Scientist: The target is a YceI family protein from Sphingomonas, possibly just one domain of it, and the binder is a nanobody.

Target sequence: MRFFALAALLALAPAAAQAPMHLPTTPPGKPDPAAVTAGTYAIEPGHTQVMFALDHLGFSIFRGFLSNASGTLKLDPRNLGATKLEVTIPIDSIYTSSRELNDELIGPKFFDVQHWPNATFASTSVLLGPDGKVLLNGNLTLHGQTHPVQMTVKLHGAGKSLMGKGQSIGFDARTAINRSEYGIGGGVPLVSDQVQITIAAAFEQQ

Starting nanobody: QVQLVETGGGLVQPGGSLRLSCTASGFTFDIELMTWYRQAPGKQRELVAVISSSTGRTNYTDSVRGRFTISRDNTKNMVYLQMNSLKPEDTAVYYCNVADYPSWGQGTQVTVSS

Where does it sit on the target?

Colleague: Across a face made mostly of strands, running from target L127 and P130, past Q150 and T152, to R174 and A176. Numbering is sequential along each chain, with no antibody scheme. Every structure and binding change here is computed by a model, and none is measured.

Scientist: The first trial combines F27S and L33F in CDR1 with P102A in CDR3. What happens?

Colleague: The variant is about level with the start by the score, so the start remains the working design. F33 keeps leucine's contacts with target P130 and K133 and extends to L135 and T152. A102 still lies against target A176 and I177, adding a backbone hydrogen bond to N178. But position 27 loses its faint touch on target Q194, and binder G26 and D30 lose backbone hydrogen bonds. Gains and losses may cancel.

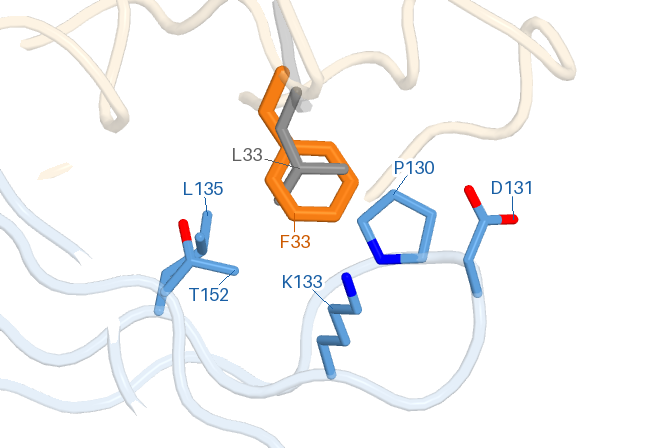
L33F near target P130, D131, K133, L135 and T152, with the old side chain gray, the new one orange and target residues blue. In every panel, a dashed line is a polar contact in that particular model; only those that persist from model to model count as bonds in the text.

Scientist: What about R57F in CDR2?

Colleague: It outperforms the start in silico and becomes the working design. Arginine forms a salt bridge with target D131, whereas phenylalanine lies along L128, G129 and P130, a stretch that plausibly suits a flat, nonpolar ring. The nanobody also repositions: framework Y37 gains a hydrogen bond to target N137, and CDR1 gives up some contacts. The benefit may therefore extend beyond the ring.

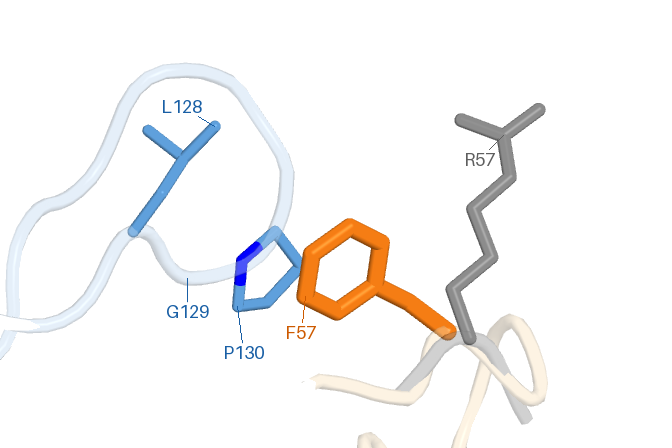
R57F beside target L128, G129 and P130, with the old binder laid onto the new pose.

Scientist: And N59F, two positions along?

Colleague: That is far less likely to bind, by the model. Asparagine rests against target L127 and hydrogen-bonds to the backbone of L128. With phenylalanine, the nanobody can't be placed reliably. The ring is bulkier and can't make that bond, and either difference could matter.

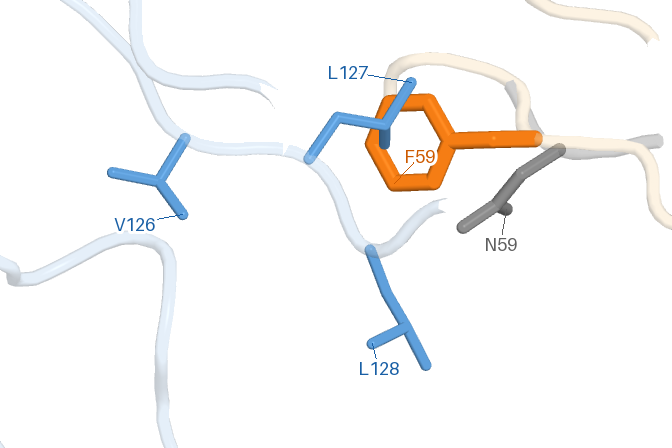
N59F near target V126, L127 and L128, with the variant laid onto the earlier design's pose.

Scientist: What does P102G do in CDR3?

Colleague: It is predicted to diminish binding sharply. Proline nestles against target A176, I177, N178 and Q194, while the glycine variant has no dependable placement. Glycine removes the side chain and loosens the backbone. Alanine was tolerated here, though alongside other swaps, so I infer that some side chain is needed, perhaps not the ring itself.

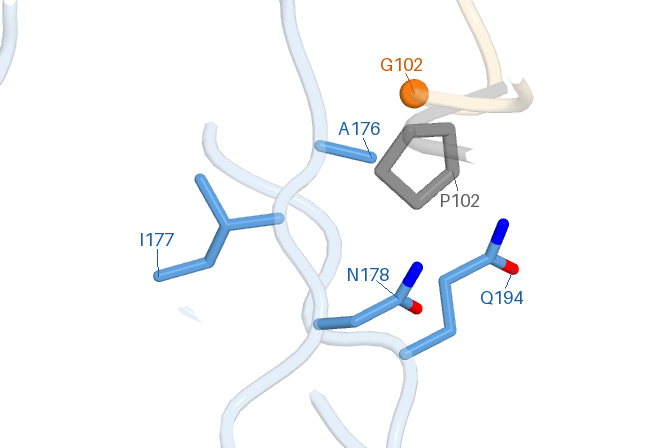
P102G with target A176, I177, N178 and Q194.

Scientist: How does T55E fare in CDR2?

Colleague: It is inferior by the score. Threonine only grazes target P130, and glutamate makes no lasting contact, although binder Q44 and D100 gain hydrogen bonds elsewhere. A negative charge in the neighborhood of target D131 might be unwelcome, but the contacts don't explain the decline.

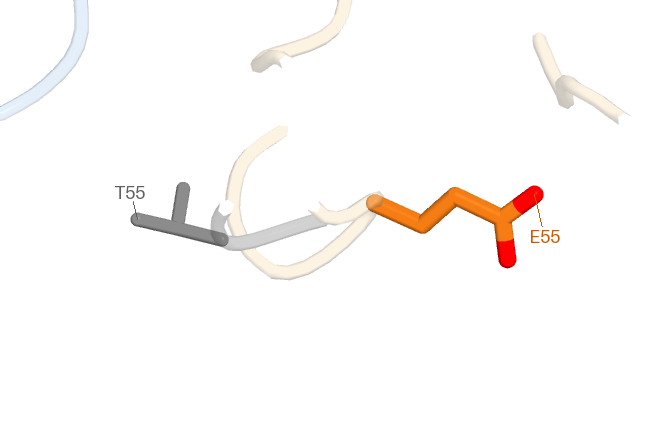
T55E, with the old binder laid onto the new pose and no target residue close enough to draw.

Scientist: Suppose the swap is N59L.

Colleague: Leucine is expected to hurt badly, and the model settles on no trustworthy arrangement. It is close to asparagine in size, but can't hydrogen-bond to the target's L128 backbone. That points to the missing polar group more than to bulk.

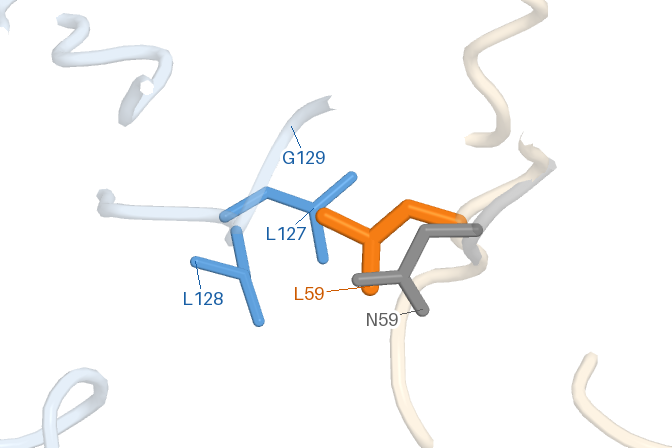
N59L near target L127, L128 and G129, with the variant laid onto the earlier design's pose.

Scientist: What about V50T, T55E and N59D together, all in CDR2?

Colleague: The combination underperforms severely in silico, leaving the complex uncertain. Threonine puts a hydroxyl where valine meets the nonpolar target L135. Aspartate keeps asparagine's shape but can't donate a hydrogen bond, which may matter at the L128 backbone. T55E is already unfavorable alone, and the blame can't be divided among them.

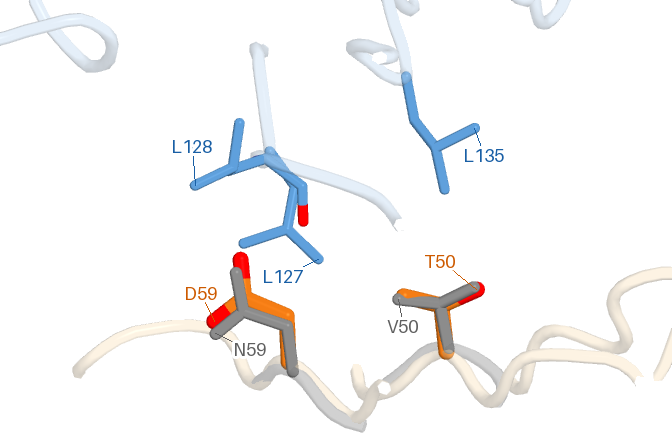
N59D and V50T near target L127, L128 and L135, with the variant laid onto the earlier design's pose.

Scientist: And S103A, at the end of CDR3?

Colleague: By the score it is far inferior. Serine hydrogen-bonds to target N178. Alanine lacks the hydroxyl, and no convincing binding mode emerges. The hydroxyl may hold this end of the loop in place, either through that bond or by supporting the loop's shape.

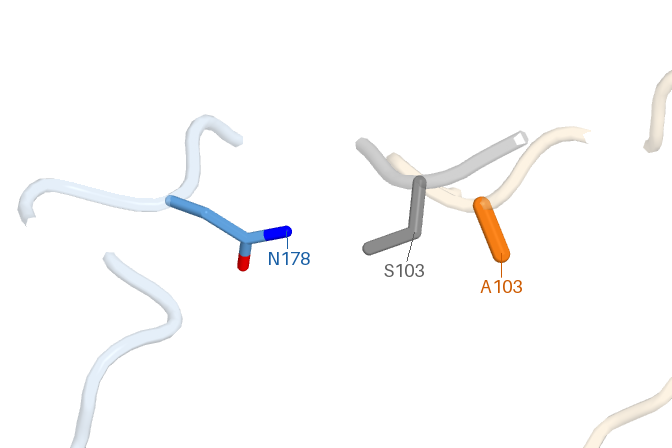
S103A beside target N178.

Scientist: What comes of D100P, also in CDR3?

Colleague: It is predicted to boost binding, and joins R57F in the working design. Aspartate forms a salt bridge with target R174, while proline sits against Q150, M151, T152 and T175. Binder Q44 and N97 gain hydrogen bonds to target N139 and Q150. A rigid ring fitted against the strands may be worth more than the charge pair. Binder S103 also loses its bond to N178, so that bond isn't indispensable.

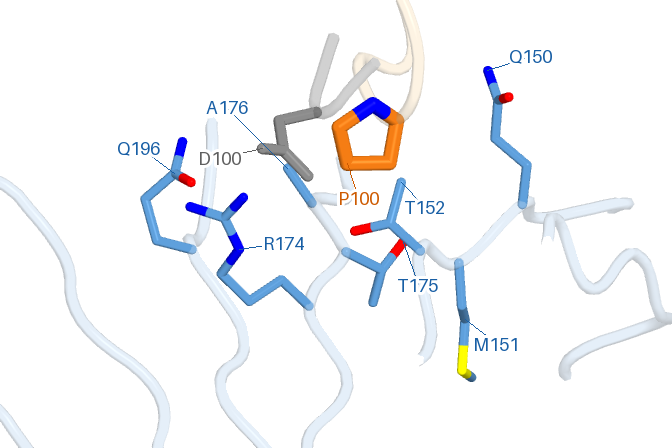
D100P among target Q150, M151, T152, R174, T175, A176 and Q196.

Scientist: Next door, what does A99Y do?

Colleague: The model makes that variant less likely to bind. Alanine just brushes target L135, Q150 and T152. Tyrosine presses against Q150, M151 and T152, and hydrogen-bonds to T152 and the backbone of R174. However, binder P100 loses contact with Q150 and M151, and Q44 loses its bond to N139. The large ring seems to make its contacts at its neighbor's expense.

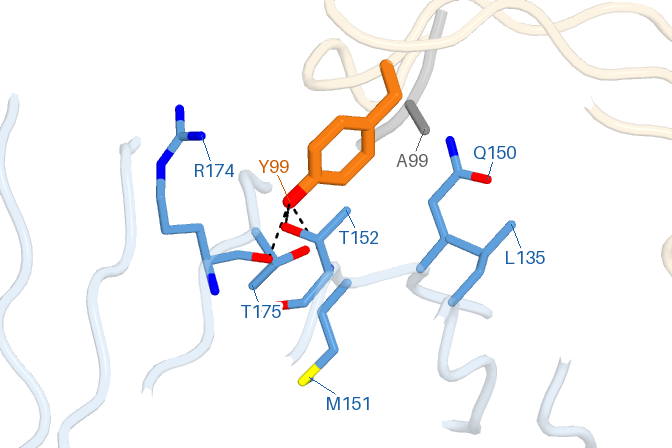
A99Y with target L135, Q150, M151, T152, R174 and T175.

Scientist: How about N97R, at the base of CDR3?

Colleague: It is expected to hurt a great deal. Asparagine hydrogen-bonds to target Q150, whereas arginine merely leans on it. Binder E32 and L33 gain contacts, but P100 comes away from target Q150, M151 and T152. The long, charged side chain may disturb how CDR3 sits.

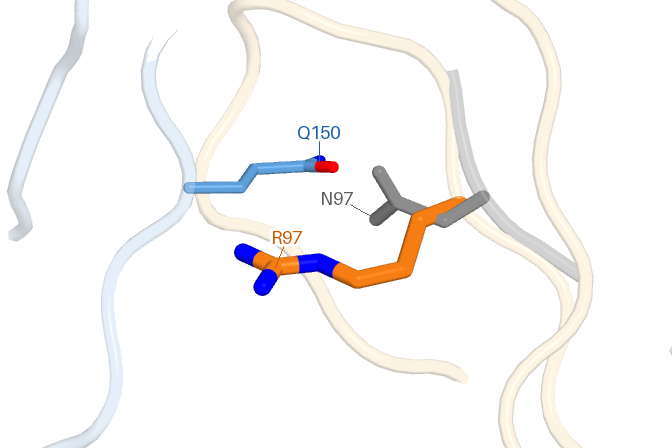
N97R beside target Q150.

Scientist: What if N59Y, P100Q and P102M are made together?

Colleague: That variant falls far below the working design by the score, with no reliable fit to the target. It replaces the asparagine bonded to the target's L128 backbone, and trades both CDR3 prolines, which lie against the strands, for flexible side chains. Earlier results make position 59 a suspect, but this trial can't isolate it.

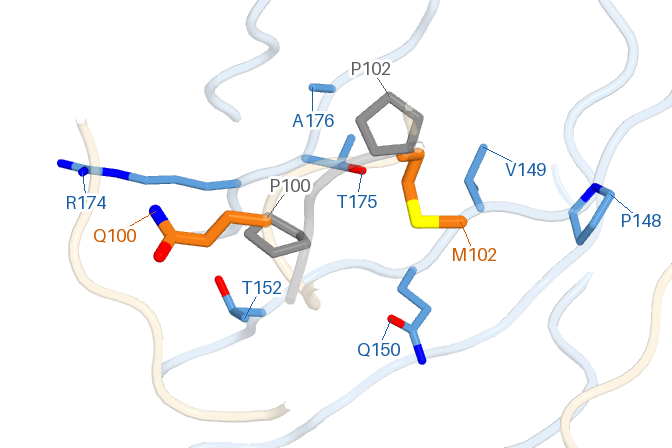
P102M and P100Q near target P148, V149, Q150, T152, R174, T175 and A176.

Scientist: And A99S?

Colleague: Predicted binding diminishes steeply. Serine turns alanine's light touch into a hydrogen bond with target T152, and binder E32 gains a salt bridge to K133. Yet binder P100 loses its contacts with Q150, M151 and T152. Serine is small, so bulk can't be the whole problem at 99. Both serine and tyrosine bond to T152, and that may pull the loop into a poorer position.

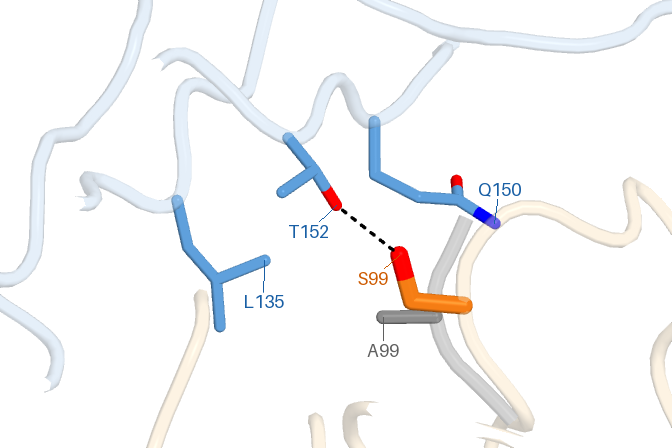
A99S with target L135, Q150 and T152.

Scientist: What does Y101N do in CDR3?

Colleague: It is superior by the score, and the working design takes it on. Both residues hydrogen-bond to target Q150 through backbone, so the changes lie elsewhere. Binder P100 gains target R174, P102 regains Q194, and S103 recovers its bond to N178. The smaller side chain may let the loop settle differently. N97 loses its bond to Q150, and P100 leaves Q150 and M151, so those losses alone can't explain the earlier setbacks.

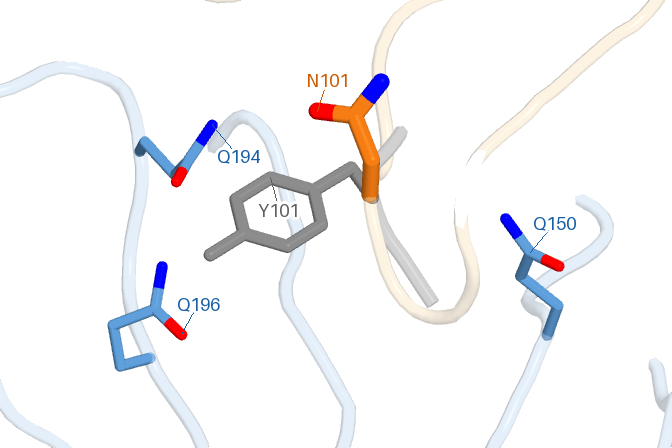
Y101N near target Q150, Q194 and Q196.

Scientist: How does V98H do, in the same loop?

Colleague: It underperforms in silico. Valine and histidine both only skim target Q150, so the contacts offer no explanation. Valine's branched side chain might support the local backbone better, but that is a guess.

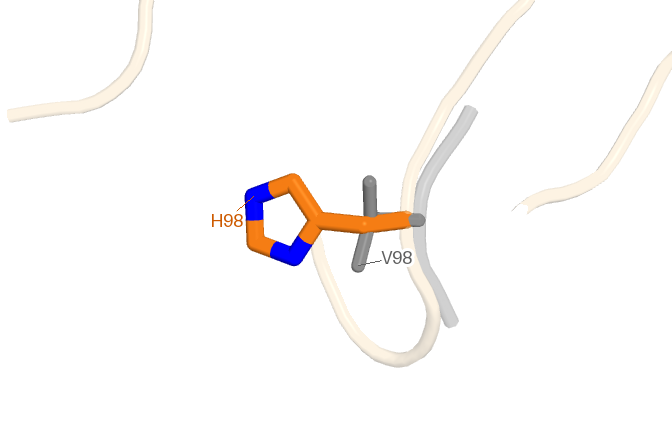
V98H, with no target residue close enough to draw.

Scientist: And S54K in CDR2?

Colleague: Predicted binding is essentially unchanged, and the swap isn't kept. Neither serine nor lysine stays in touch with the target, which presumably leaves room for a longer, charged side chain.

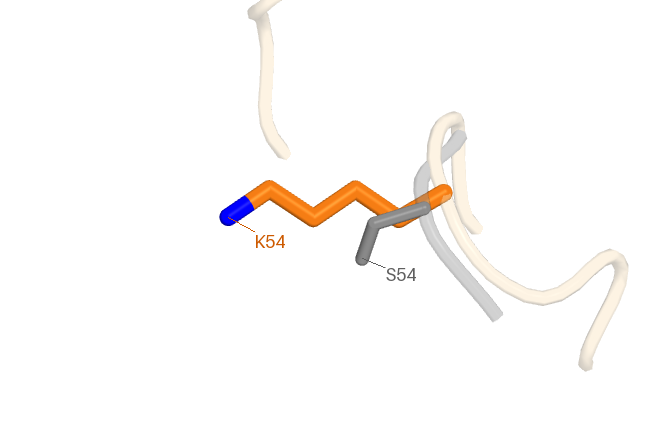
S54K, with no target residue near enough to draw.

Scientist: What about S54K together with F57R and A99P?

Colleague: This combination is more likely to bind, by the model, and all three swaps enter the working design. K54 still makes no lasting contact. The restored R57 only grazes target P130, giving up phenylalanine's contacts along L128 and G129, while binder S52 gains a hydrogen bond to D131. P99 lies against target Q150 and T152, where alanine hardly reached, and has no hydroxyl to bond with T152. It may also stiffen the loop. That is an appealing explanation, but A99P is never tested alone, so it can't take the credit.

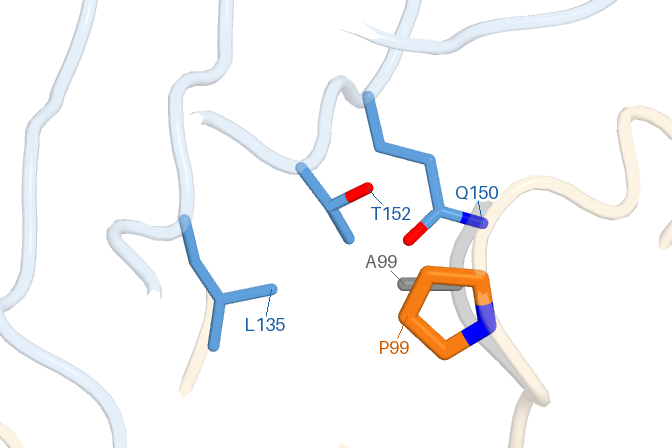
A99P with target L135, Q150 and T152.

Scientist: Which design is best overall?

Colleague: That one. It is far superior to the start by the score, and its predicted interface is confident. It carries S54K, A99P, D100P and Y101N, with position 57 back to arginine.

Final nanobody: QVQLVETGGGLVQPGGSLRLSCTASGFTFDIELMTWYRQAPGKQRELVAVISSKTGRTNYTDSVRGRFTISRDNTKNMVYLQMNSLKPEDTAVYYCNVPPNPSWGQGTQVTVSS

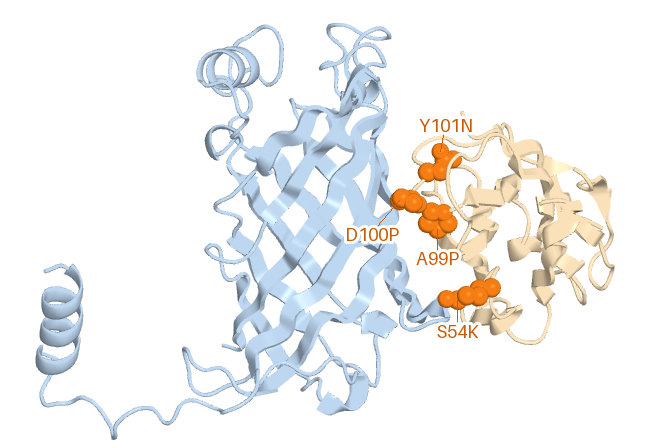
The whole final complex, with the target pale blue, the binder pale orange and side chains that differ from the start as orange spheres.

Scientist: So what does this target want from a binder?

Colleague: The predictions favor a compact, proline-rich CDR3 laid against the strands. Binder P99 meets target Q150 and T152, P100 meets T175, and P102 meets A176, I177, N178 and Q194. Asparagine is preferred to tyrosine at 101, where the backbone bonds to Q150, and serine to alanine at 103, beside N178.

In CDR2, they favor asparagine at 59 for the target's L128 backbone, and the final design has small hydroxyl side chains at 52 and 55 bonding to D131. Position 54 is tolerant, and 57 can be aromatic or arginine depending on context. Nonpolar binder L33, L47 and V50 together cover target L127, P130 and L135. Binder E32 pairs with target K133, while framework Y37 bonds to N137 and Q150, Q44 bonds to N139, and W104 rests against Q150, though the trials don't test those separately.

The predictions argue against nonpolar replacements at 59, glutamate at 55, arginine at 97, histidine at 98, serine or tyrosine at 99, and glycine at 102. An added hydrogen bond or salt bridge is no guarantee of better predicted binding here, so judge each swap by how the whole loop then sits.